The target is an EF-hand domain-containing protein from Stentor coeruleus.

Target sequence: MDNFTPEEIQQFNDINKALERGDLTRVNELFNLIDRNHNGTIESSEIKLMMEHMLGESASDEEVAGIILELDTNKNGVIDINEFIYLMKDKYGSN

Starting nanobody, numbered sequentially from its first residue: QVQLQESGGGLVQAGGSLRLSCAKSGRASLIYAMGWFRQAPGKEREFVAAIRLYSGKTNYADSVKGRFTILRDKGMNTAYLQMNSLEPEDTAVYYCAARGIFAPYPERYSFWGQGTQVTVSS

Here is the predicted structure of the unmutated complex.
């Protein structure tokens, strides 16, 4: 799994600042940044990579599993784009 | 957006104890960690303690180890800072802070409370 490039880190930062303002227009871009193998789902390894590179801290498998449980509403162990969009609207939006 | 509200600050005598609370509210609930920073007059803001909400793993500044304890509630909406054996050098404004799972890099804490004053008299 490839590390994030500086350009990807900047894109990530811009999208997350928008999320903090309640702007959900770039949620698909966020999903695609995290979905490193572009298979249409976000897997535990991809969450772990994001946390370690974006948060600057090691992430235990327990922490990653907890985050997946928060995000994975259909309990299939991965997060698809529809779940992700739904959850981002639920967690950040009030639209 | 996440909103953080501190409470529990005040005046306490040296050797005493105080518990600070920080409640998070608002739309975003994808918070990975909560922590406390403090800023004394004429000094830069410094890290005090943090807790990772999904594991409970804690981290402390050396100056407070053994005296301060950071805790979380089970609902992951509130962090507490139990401050024991307080010293006059602990006098500062204490800020609650939070890190989102999608926090901008290299910024580590994106959400901040207004601060609560802790004053330790000798």

The structures here are modelled, and every effect on binding is a computed interface score, not the result of an experiment.

Q: In the binder's third binding loop (CDR3), I101 packs on the target's I67, and P104 packs on the target's N13 and N16. Would you expect I101L plus P104G to loosen this binder's hold on the target?

A: No, the pair is predicted to tighten it, and this mutant becomes the running best. L101 still packs on I67, while G104 makes only slight contact with the target's F12, N13, M54 and L55. Elsewhere, binder Q1 gains a hydrogen bond to the backbone of target E20, but S29 loses one to K91 and the backbone of F102 loses one to N16. These mixed changes don't clearly explain the gain, and the two swaps aren't separated.

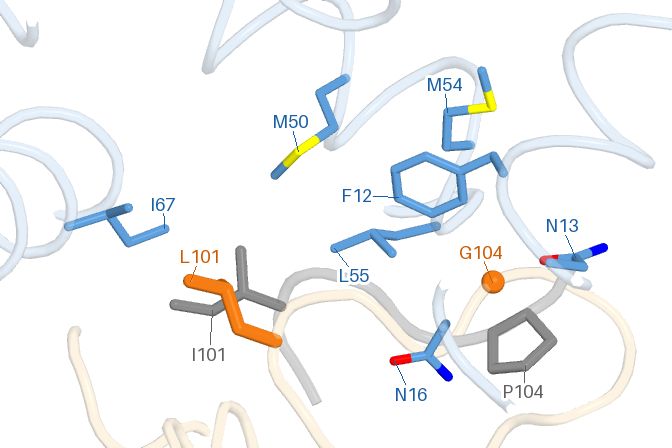
The I101L and P104G swaps in close-up, with old side chains in gray, new ones in orange and target residues F12, N13, N16, M50, M54, L55 and I67 in blue. Throughout, dashed lines are the polar contacts of just the one model drawn; only those that persist from model to model count as bonds in the text.

Q: In CDR1, R27 packs on the target's K91 and hydrogen-bonds to N95 and to the backbone of G93. In CDR2, Y54 packs on G66, I67 and E70 and hydrogen-bonds to E70. What happens to affinity for the target when R27V and Y54H are introduced into the binder?

A: Affinity is predicted to fall, so the running best stays as it is. H54 keeps the hydrogen bond to E70 and the packing on G66 and I67, and now also packs on E63. V27 only grazes D90 and K91. A likely reason is that valine, being nonpolar, can't replace arginine's hydrogen bonds.

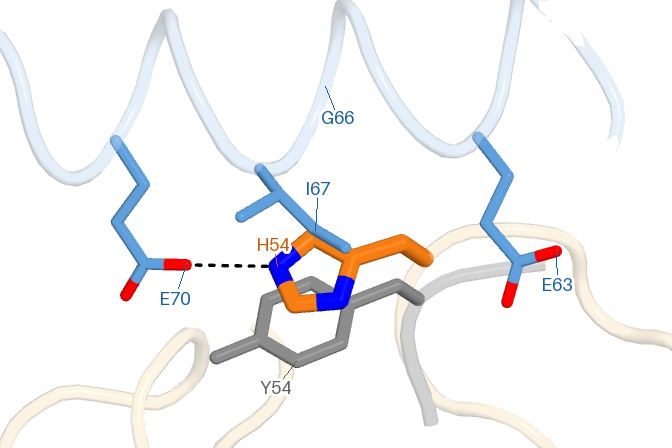
The Y54H swap in close-up, beside target residues E63, G66, I67 and E70.

Q: Binder A28, in CDR1, has only slight contact with the target's K91, and R108, in CDR3, has no steady contact with the target at all. Thinking about A28L and R108H for the binder. Worth it?

A: Probably not; binding is predicted to fall, and neither swap is kept. L28 touches K91 as lightly as A28 did, and H108 finds no steady partner either. The contacts leave this loss unexplained.

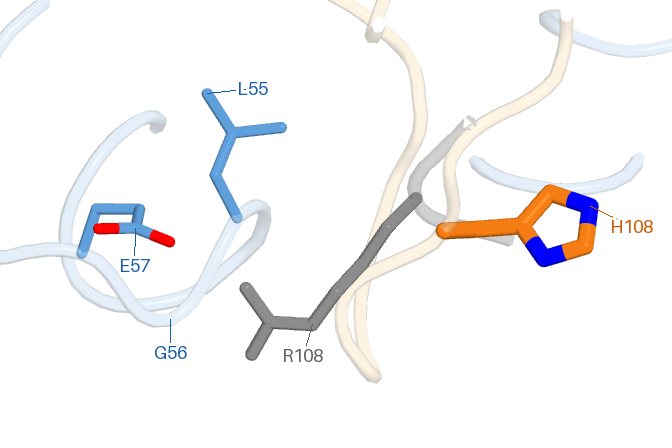
The R108H swap in close-up, beside target residues L55, G56 and E57.

Q: R27 still packs on the target's K91 and hydrogen-bonds to N95 and the backbone of G93. Y105, in CDR3, shares a backbone-to-backbone hydrogen bond with the target's M54. In the computational model, does R27L with Y105K tighten or loosen the complex with the target?

A: It loosens the modelled complex, and the running best is unchanged. L27 is left with a backbone-to-backbone hydrogen bond to K91, K105 has no steady contact, and the whole binder settles differently. L101 gains packing on M51, but S29 and L30 both lose Y92, and L30 also loses E70. As with valine, leucine's lack of polar groups may be part of the cost at 27, though K105 could matter as much.

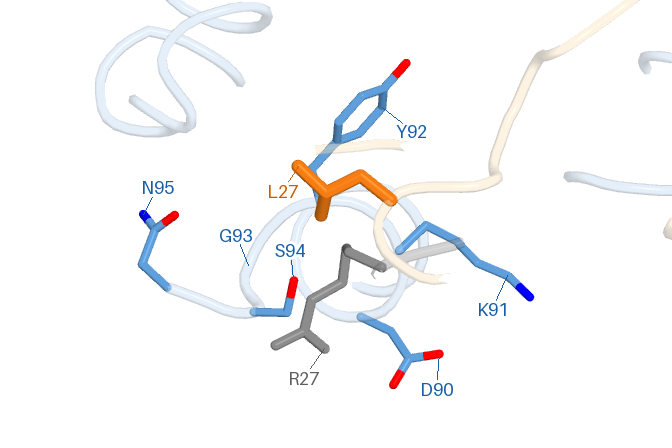
The R27L swap in close-up, beside target residues D90, K91, Y92, G93, S94 and N95.

Q: L30, in CDR1, packs on the target's E70, K91 and Y92, and its backbone hydrogen-bonds to Y92. S110, at the end of CDR3, hydrogen-bonds to the target's E20. Assess whether the L30R plus S110F variant is likely to gain or lose affinity for the target.

A: Likely to lose affinity, and by a wide margin in the prediction, so both swaps are dropped. The model no longer settles on a trustworthy arrangement of the two proteins, so no new contacts can be described. One possible reason is that R30 brings a positive charge close to K91, which is also positive, but F110 may share the blame.

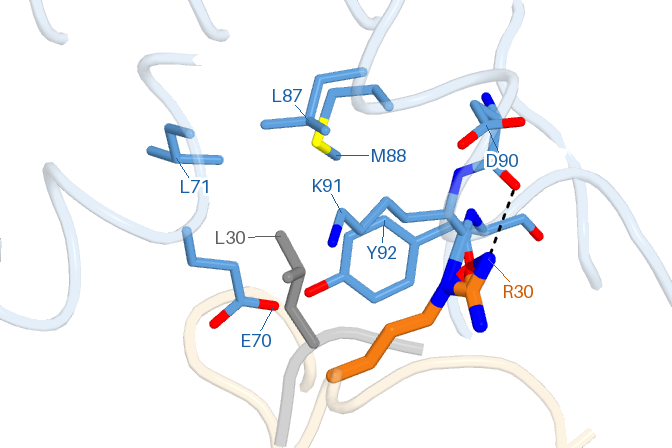
The L30R swap in close-up, beside target residues E70, L71, L87, M88, D90, K91 and Y92.

Q: Y32, in CDR1, packs on the target's M51 and E57 and hydrogen-bonds to E63; R108 has no steady target contact. Would you expect Y32F and R108K to loosen this binder's hold on the target?

A: No, the predicted hold is about the same, and the running best stays in place. F32 packs on M51 and E63 without the hydrogen bond, K108 only grazes L55, and binder R52 loses its packing on E57. Phenylalanine keeps the aromatic ring, which may be why so little changes.

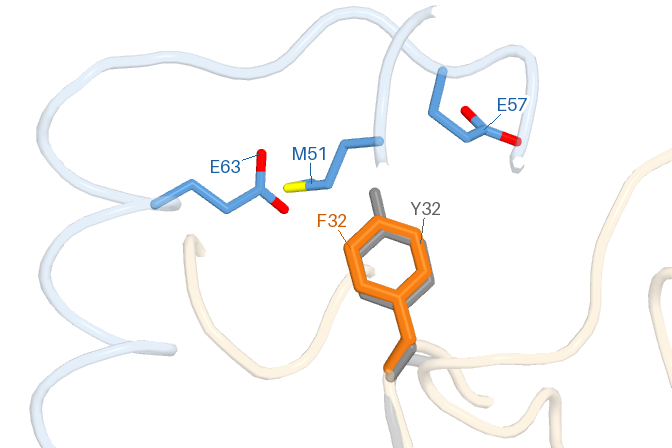
The Y32F swap in close-up, beside target residues M51, E57 and E63.

Q: L101 packs on the target's I67, and its CDR3 neighbor A103 lightly touches N16, E20 and L55. What happens to affinity for the target when L101K and A103N are introduced into the binder?

A: Affinity is predicted to fall sharply, and the running best is kept. The model can't place this mutant on the target with any confidence, so its contacts can't be read. Lysine's charge is probably a poor replacement for a greasy side chain against I67, but A103N changes at the same time.

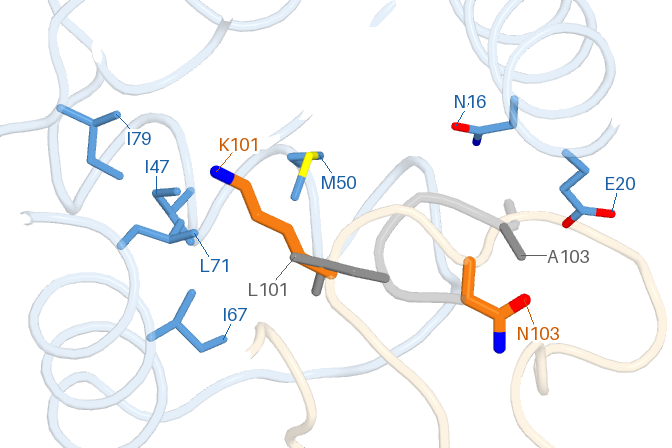
The L101K and A103N swaps in close-up, beside target residues N16, E20, I47, M50, I67, L71 and I79.

Q: L101 packs on the target's I67, and Y105 shares a backbone-to-backbone hydrogen bond with M54. Thinking about L101K and Y105F for the binder. Worth it?

A: Probably not; a large fall in binding is predicted, and the running best doesn't move. Again the modelled complex is too uncertain to give contacts. L101K is common to this mutant and the previous one, which makes the buried charge a stronger suspect, though neither mutant tests it alone.

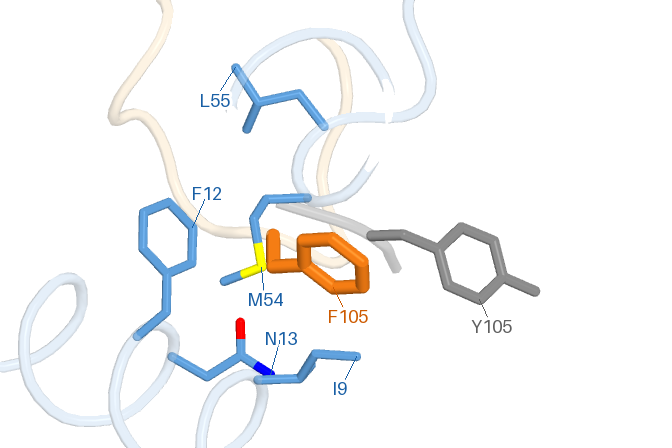
The Y105F swap in close-up, beside target residues I9, F12, N13, M54 and L55.

Q: Y54 packs on the target's G66, I67 and E70 and hydrogen-bonds to E70. F111, near the end of CDR3, packs on E20. In the computational model, does Y54N with F111R tighten or loosen the complex with the target?

A: Neither; the modelled complex scores about the same, and the swaps aren't carried forward. N54 only brushes the residues Y54 packed on. R111 still packs on E20 and adds a salt bridge to it, along with a hydrogen bond to its backbone. Q1, Y32 and F102 each lose a contact, while L101 gains packing on L71. The new pairing of opposite charges at E20 may offset what is lost at 54.

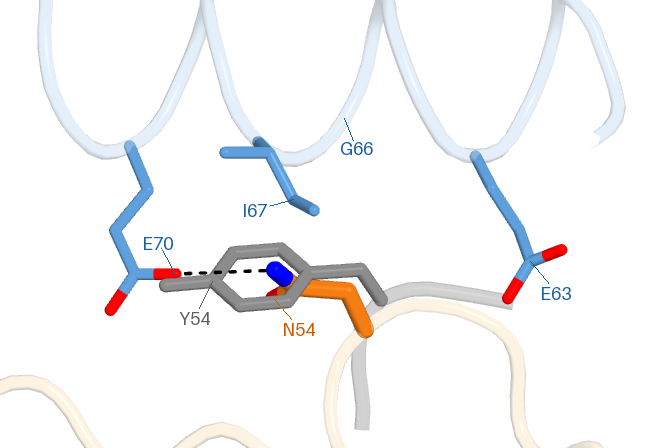
The Y54N swap in close-up, beside target residues E63, G66, I67 and E70.

Q: S55, in CDR2, packs on the target's E63, and G104 lightly touches F12, N13, M54 and L55. Assess whether the S55V plus G104Q variant is likely to gain or lose affinity for the target.

A: Likely to lose affinity, according to the model, so the running best remains. V55 packs on E62 and E63, and Q104 packs on N13. Y32 gains I67, but Y32 and R52 both lose packing on E57, and F102 loses I34. Valine offers nothing polar to the two glutamates, which may contribute; the effect of Q104 isn't separated.

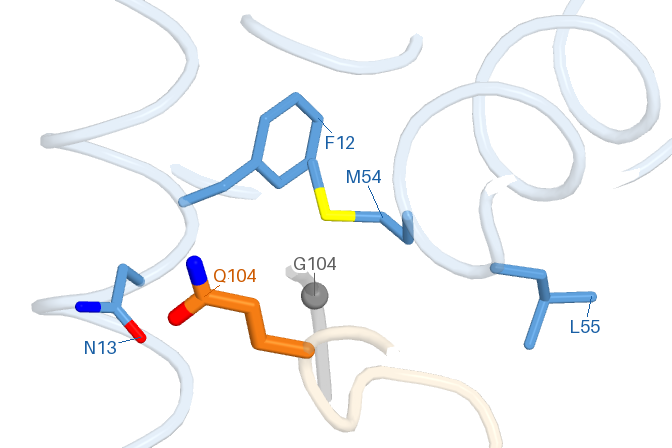
The G104Q swap in close-up, beside target residues F12, N13, M54 and L55.

Q: L30 packs on the target's E70, K91 and Y92, with a backbone hydrogen bond to Y92. Y54 packs on G66, I67 and E70 and hydrogen-bonds to E70. Would you expect L30Y and Y54H to loosen this binder's hold on the target?

A: No, they are predicted to tighten it, and this mutant becomes the running best. Y30 packs on D90 and K91 and hydrogen-bonds to D90, both to its side chain and to its backbone. H54 keeps all the contacts of Y54. The binder also shifts on the target: Q1 trades its bond at E20 for a backbone-to-backbone one with D90, and Y32 loses its hydrogen bond to E63. Tyrosine's hydroxyl gives D90 a polar partner that leucine couldn't, a plausible part of the gain.

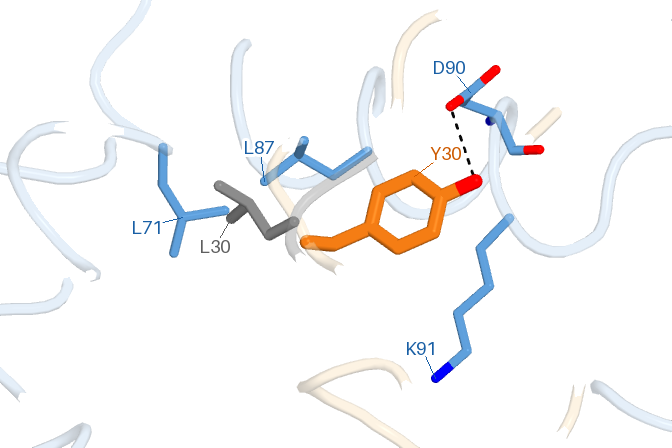
The L30Y swap in close-up, with the old binder laid onto the new pose, beside target residues L71, L87, D90 and K91.

Q: In the shifted complex, R27 packs on the target's Y86 and hydrogen-bonds to it, while S110 has no steady target contact. What happens to affinity for the target when R27V and S110D are introduced into the binder?

A: Affinity is predicted to rise, and this mutant is the new running best. V27 packs on Y86 and D90. D110 packs on K91 and forms a salt bridge with it, and this attraction between opposite charges is a likely contributor. R27V was part of a losing pair earlier, but R27 then had different partners, so its value seems to depend on how the binder sits.

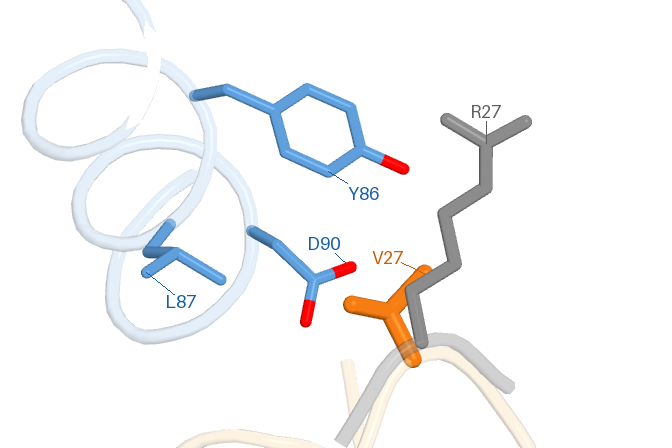
The R27V swap in close-up, beside target residues Y86, L87 and D90.

Q: R52, in CDR2, packs on the target's E57 and E63, forms salt bridges with both, and hydrogen-bonds to the backbone of S58. The backbone of G104 hydrogen-bonds to N16. Thinking about R52Y and G104F for the binder. Worth it?

A: Probably not; a large fall in binding is predicted, and the running best holds. The model finds no dependable arrangement for this mutant. Tyrosine has no positive charge to offer the two glutamates, a likely cost, but the bulky F104 could also do harm.

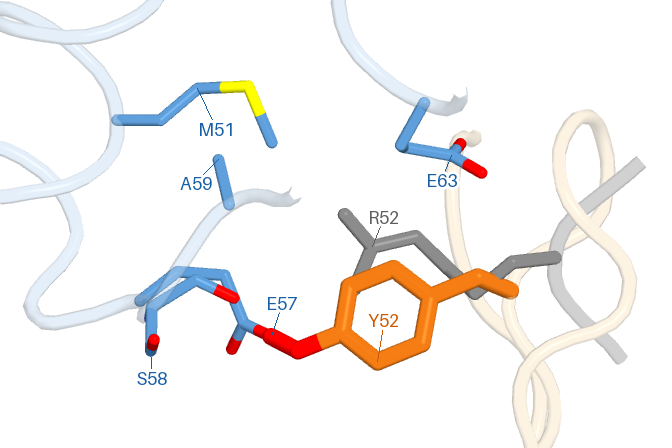
The R52Y swap in close-up, beside target residues M51, E57, S58, A59 and E63.

Q: H54 packs on the target's G66 and I67 and hydrogen-bonds to E70, and P106, in CDR3, packs on L55. In the computational model, does H54F with P106N tighten or loosen the complex with the target?

A: It loosens the modelled complex, so H54 and P106 stay. F54 packs on more residues, E63, G66, I67 and E70, but phenylalanine can't hydrogen-bond to E70. That may explain some of the loss, as may N106, which barely reaches L55.

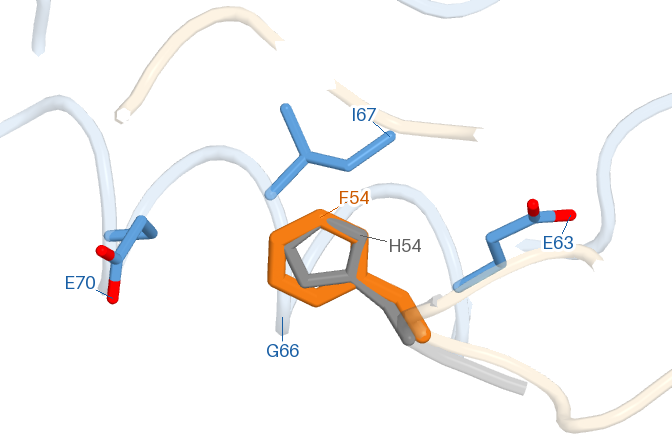
The H54F swap in close-up, beside target residues E63, G66, I67 and E70.

Q: Y30 packs on the target's L87, D90 and K91 and hydrogen-bonds to D90. Y32 packs on M51, L55 and E57 and hydrogen-bonds to E57. Assess whether the Y30H plus Y32A variant is likely to gain or lose affinity for the target.

A: Likely to lose affinity, with a large predicted drop, and the running best is unchanged. H30 packs only on K91, and A32 only on L55. Q1 loses its hydrogen bonds to D90 and K91, and V27 loses Y86. Binder K57 and R99 pick up new polar contacts at E57 and M54, evidently without making up the difference. Alanine is probably too small to fill tyrosine's place, though the share due to H30 is unknown.

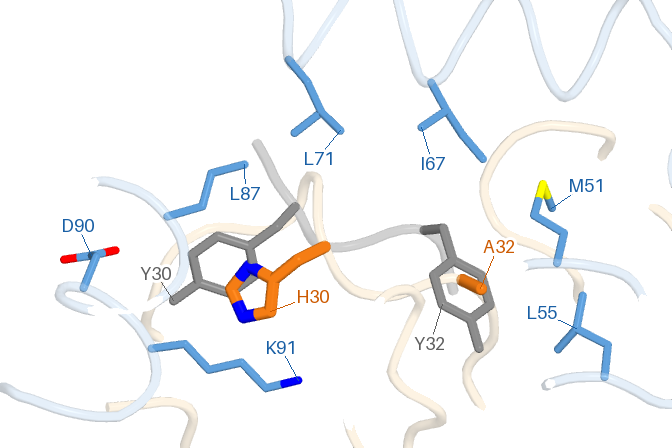
The Y30H and Y32A swaps in close-up, beside target residues M51, L55, I67, L71, L87, D90 and K91.

Q: The backbone of A103 hydrogen-bonds to the target's K91 and Y92, and A103 packs on Y92. The backbone of G104 hydrogen-bonds to N16. Would you expect A103G and G104P to loosen this binder's hold on the target?

A: Yes, the pair is predicted to loosen it a great deal, and neither swap is adopted. Those backbone hydrogen bonds disappear, leaving G103 and P104 with only slight contacts. Y30 also loses D90, and G100 loses its backbone bond to K91. Proline is bulkier than glycine, which may disturb this close-fitting stretch.

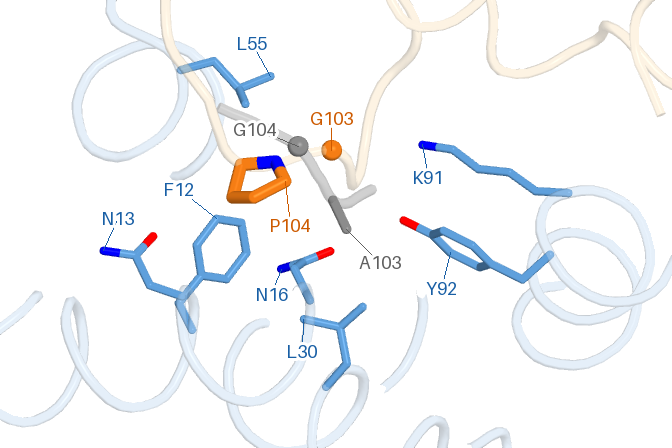
The A103G and G104P swaps in close-up, beside target residues F12, N13, N16, L30, L55, K91 and Y92.

Q: Which design ends up as the best?

A: The one that combines R27V, L30Y, Y54H, I101L, P104G and S110D. It is predicted to bind far better than the starting nanobody, and its modelled interface is confident. Its sequence: QVQLQESGGGLVQAGGSLRLSCAKSGVASYIYAMGWFRQAPGKEREFVAAIRLHSGKTNYADSVKGRFTILRDKGMNTAYLQMNSLEPEDTAVYYCAARGLFAGYPERYDFWGQGTQVTVSS

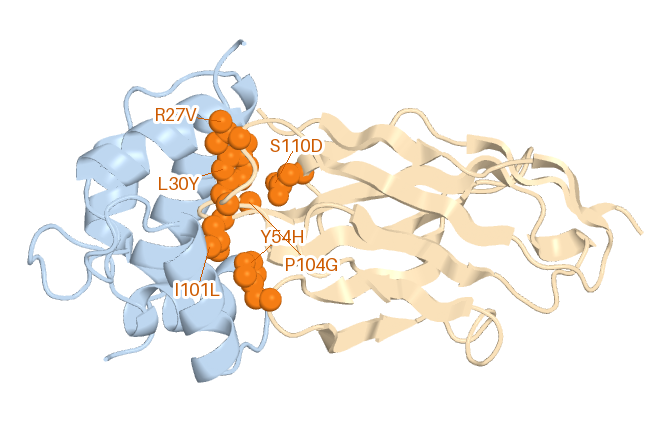
The whole final complex, with the target in pale blue, the binder in pale orange, and the side chains that differ from the start as orange spheres.

Q: So what does this target want from a binder?

A: The predictions favor a greasy CDR3 tip with charged and polar groups around it. F102 packs among the target's I34, I47, M50, L71, F84 and M88; it is never varied here, so its importance is inferred from contacts alone. Position 101 suits leucine, and lysine there is best avoided. Beside it, small residues look safest: A103 and G104 hold the target through their backbones, and every larger side chain tried at 104 after glycine comes with a predicted loss, always alongside another swap.

Around E57 and E63, the predictions favor positive charge, supplied by R52 and R99, and an aromatic ring at 32, where phenylalanine roughly matches tyrosine but alanine appears in a steep loss. Position 54 seems to want a side chain that can both pack on I67 and hydrogen-bond to E70, as histidine does. Near D90 and K91, tyrosine at 30 and an acid at 110 look favorable, while arginine at 30 looks risky. Position 27 depends on how the binder sits. Since the swaps always come in pairs, these are leanings to test one at a time, not settled rules.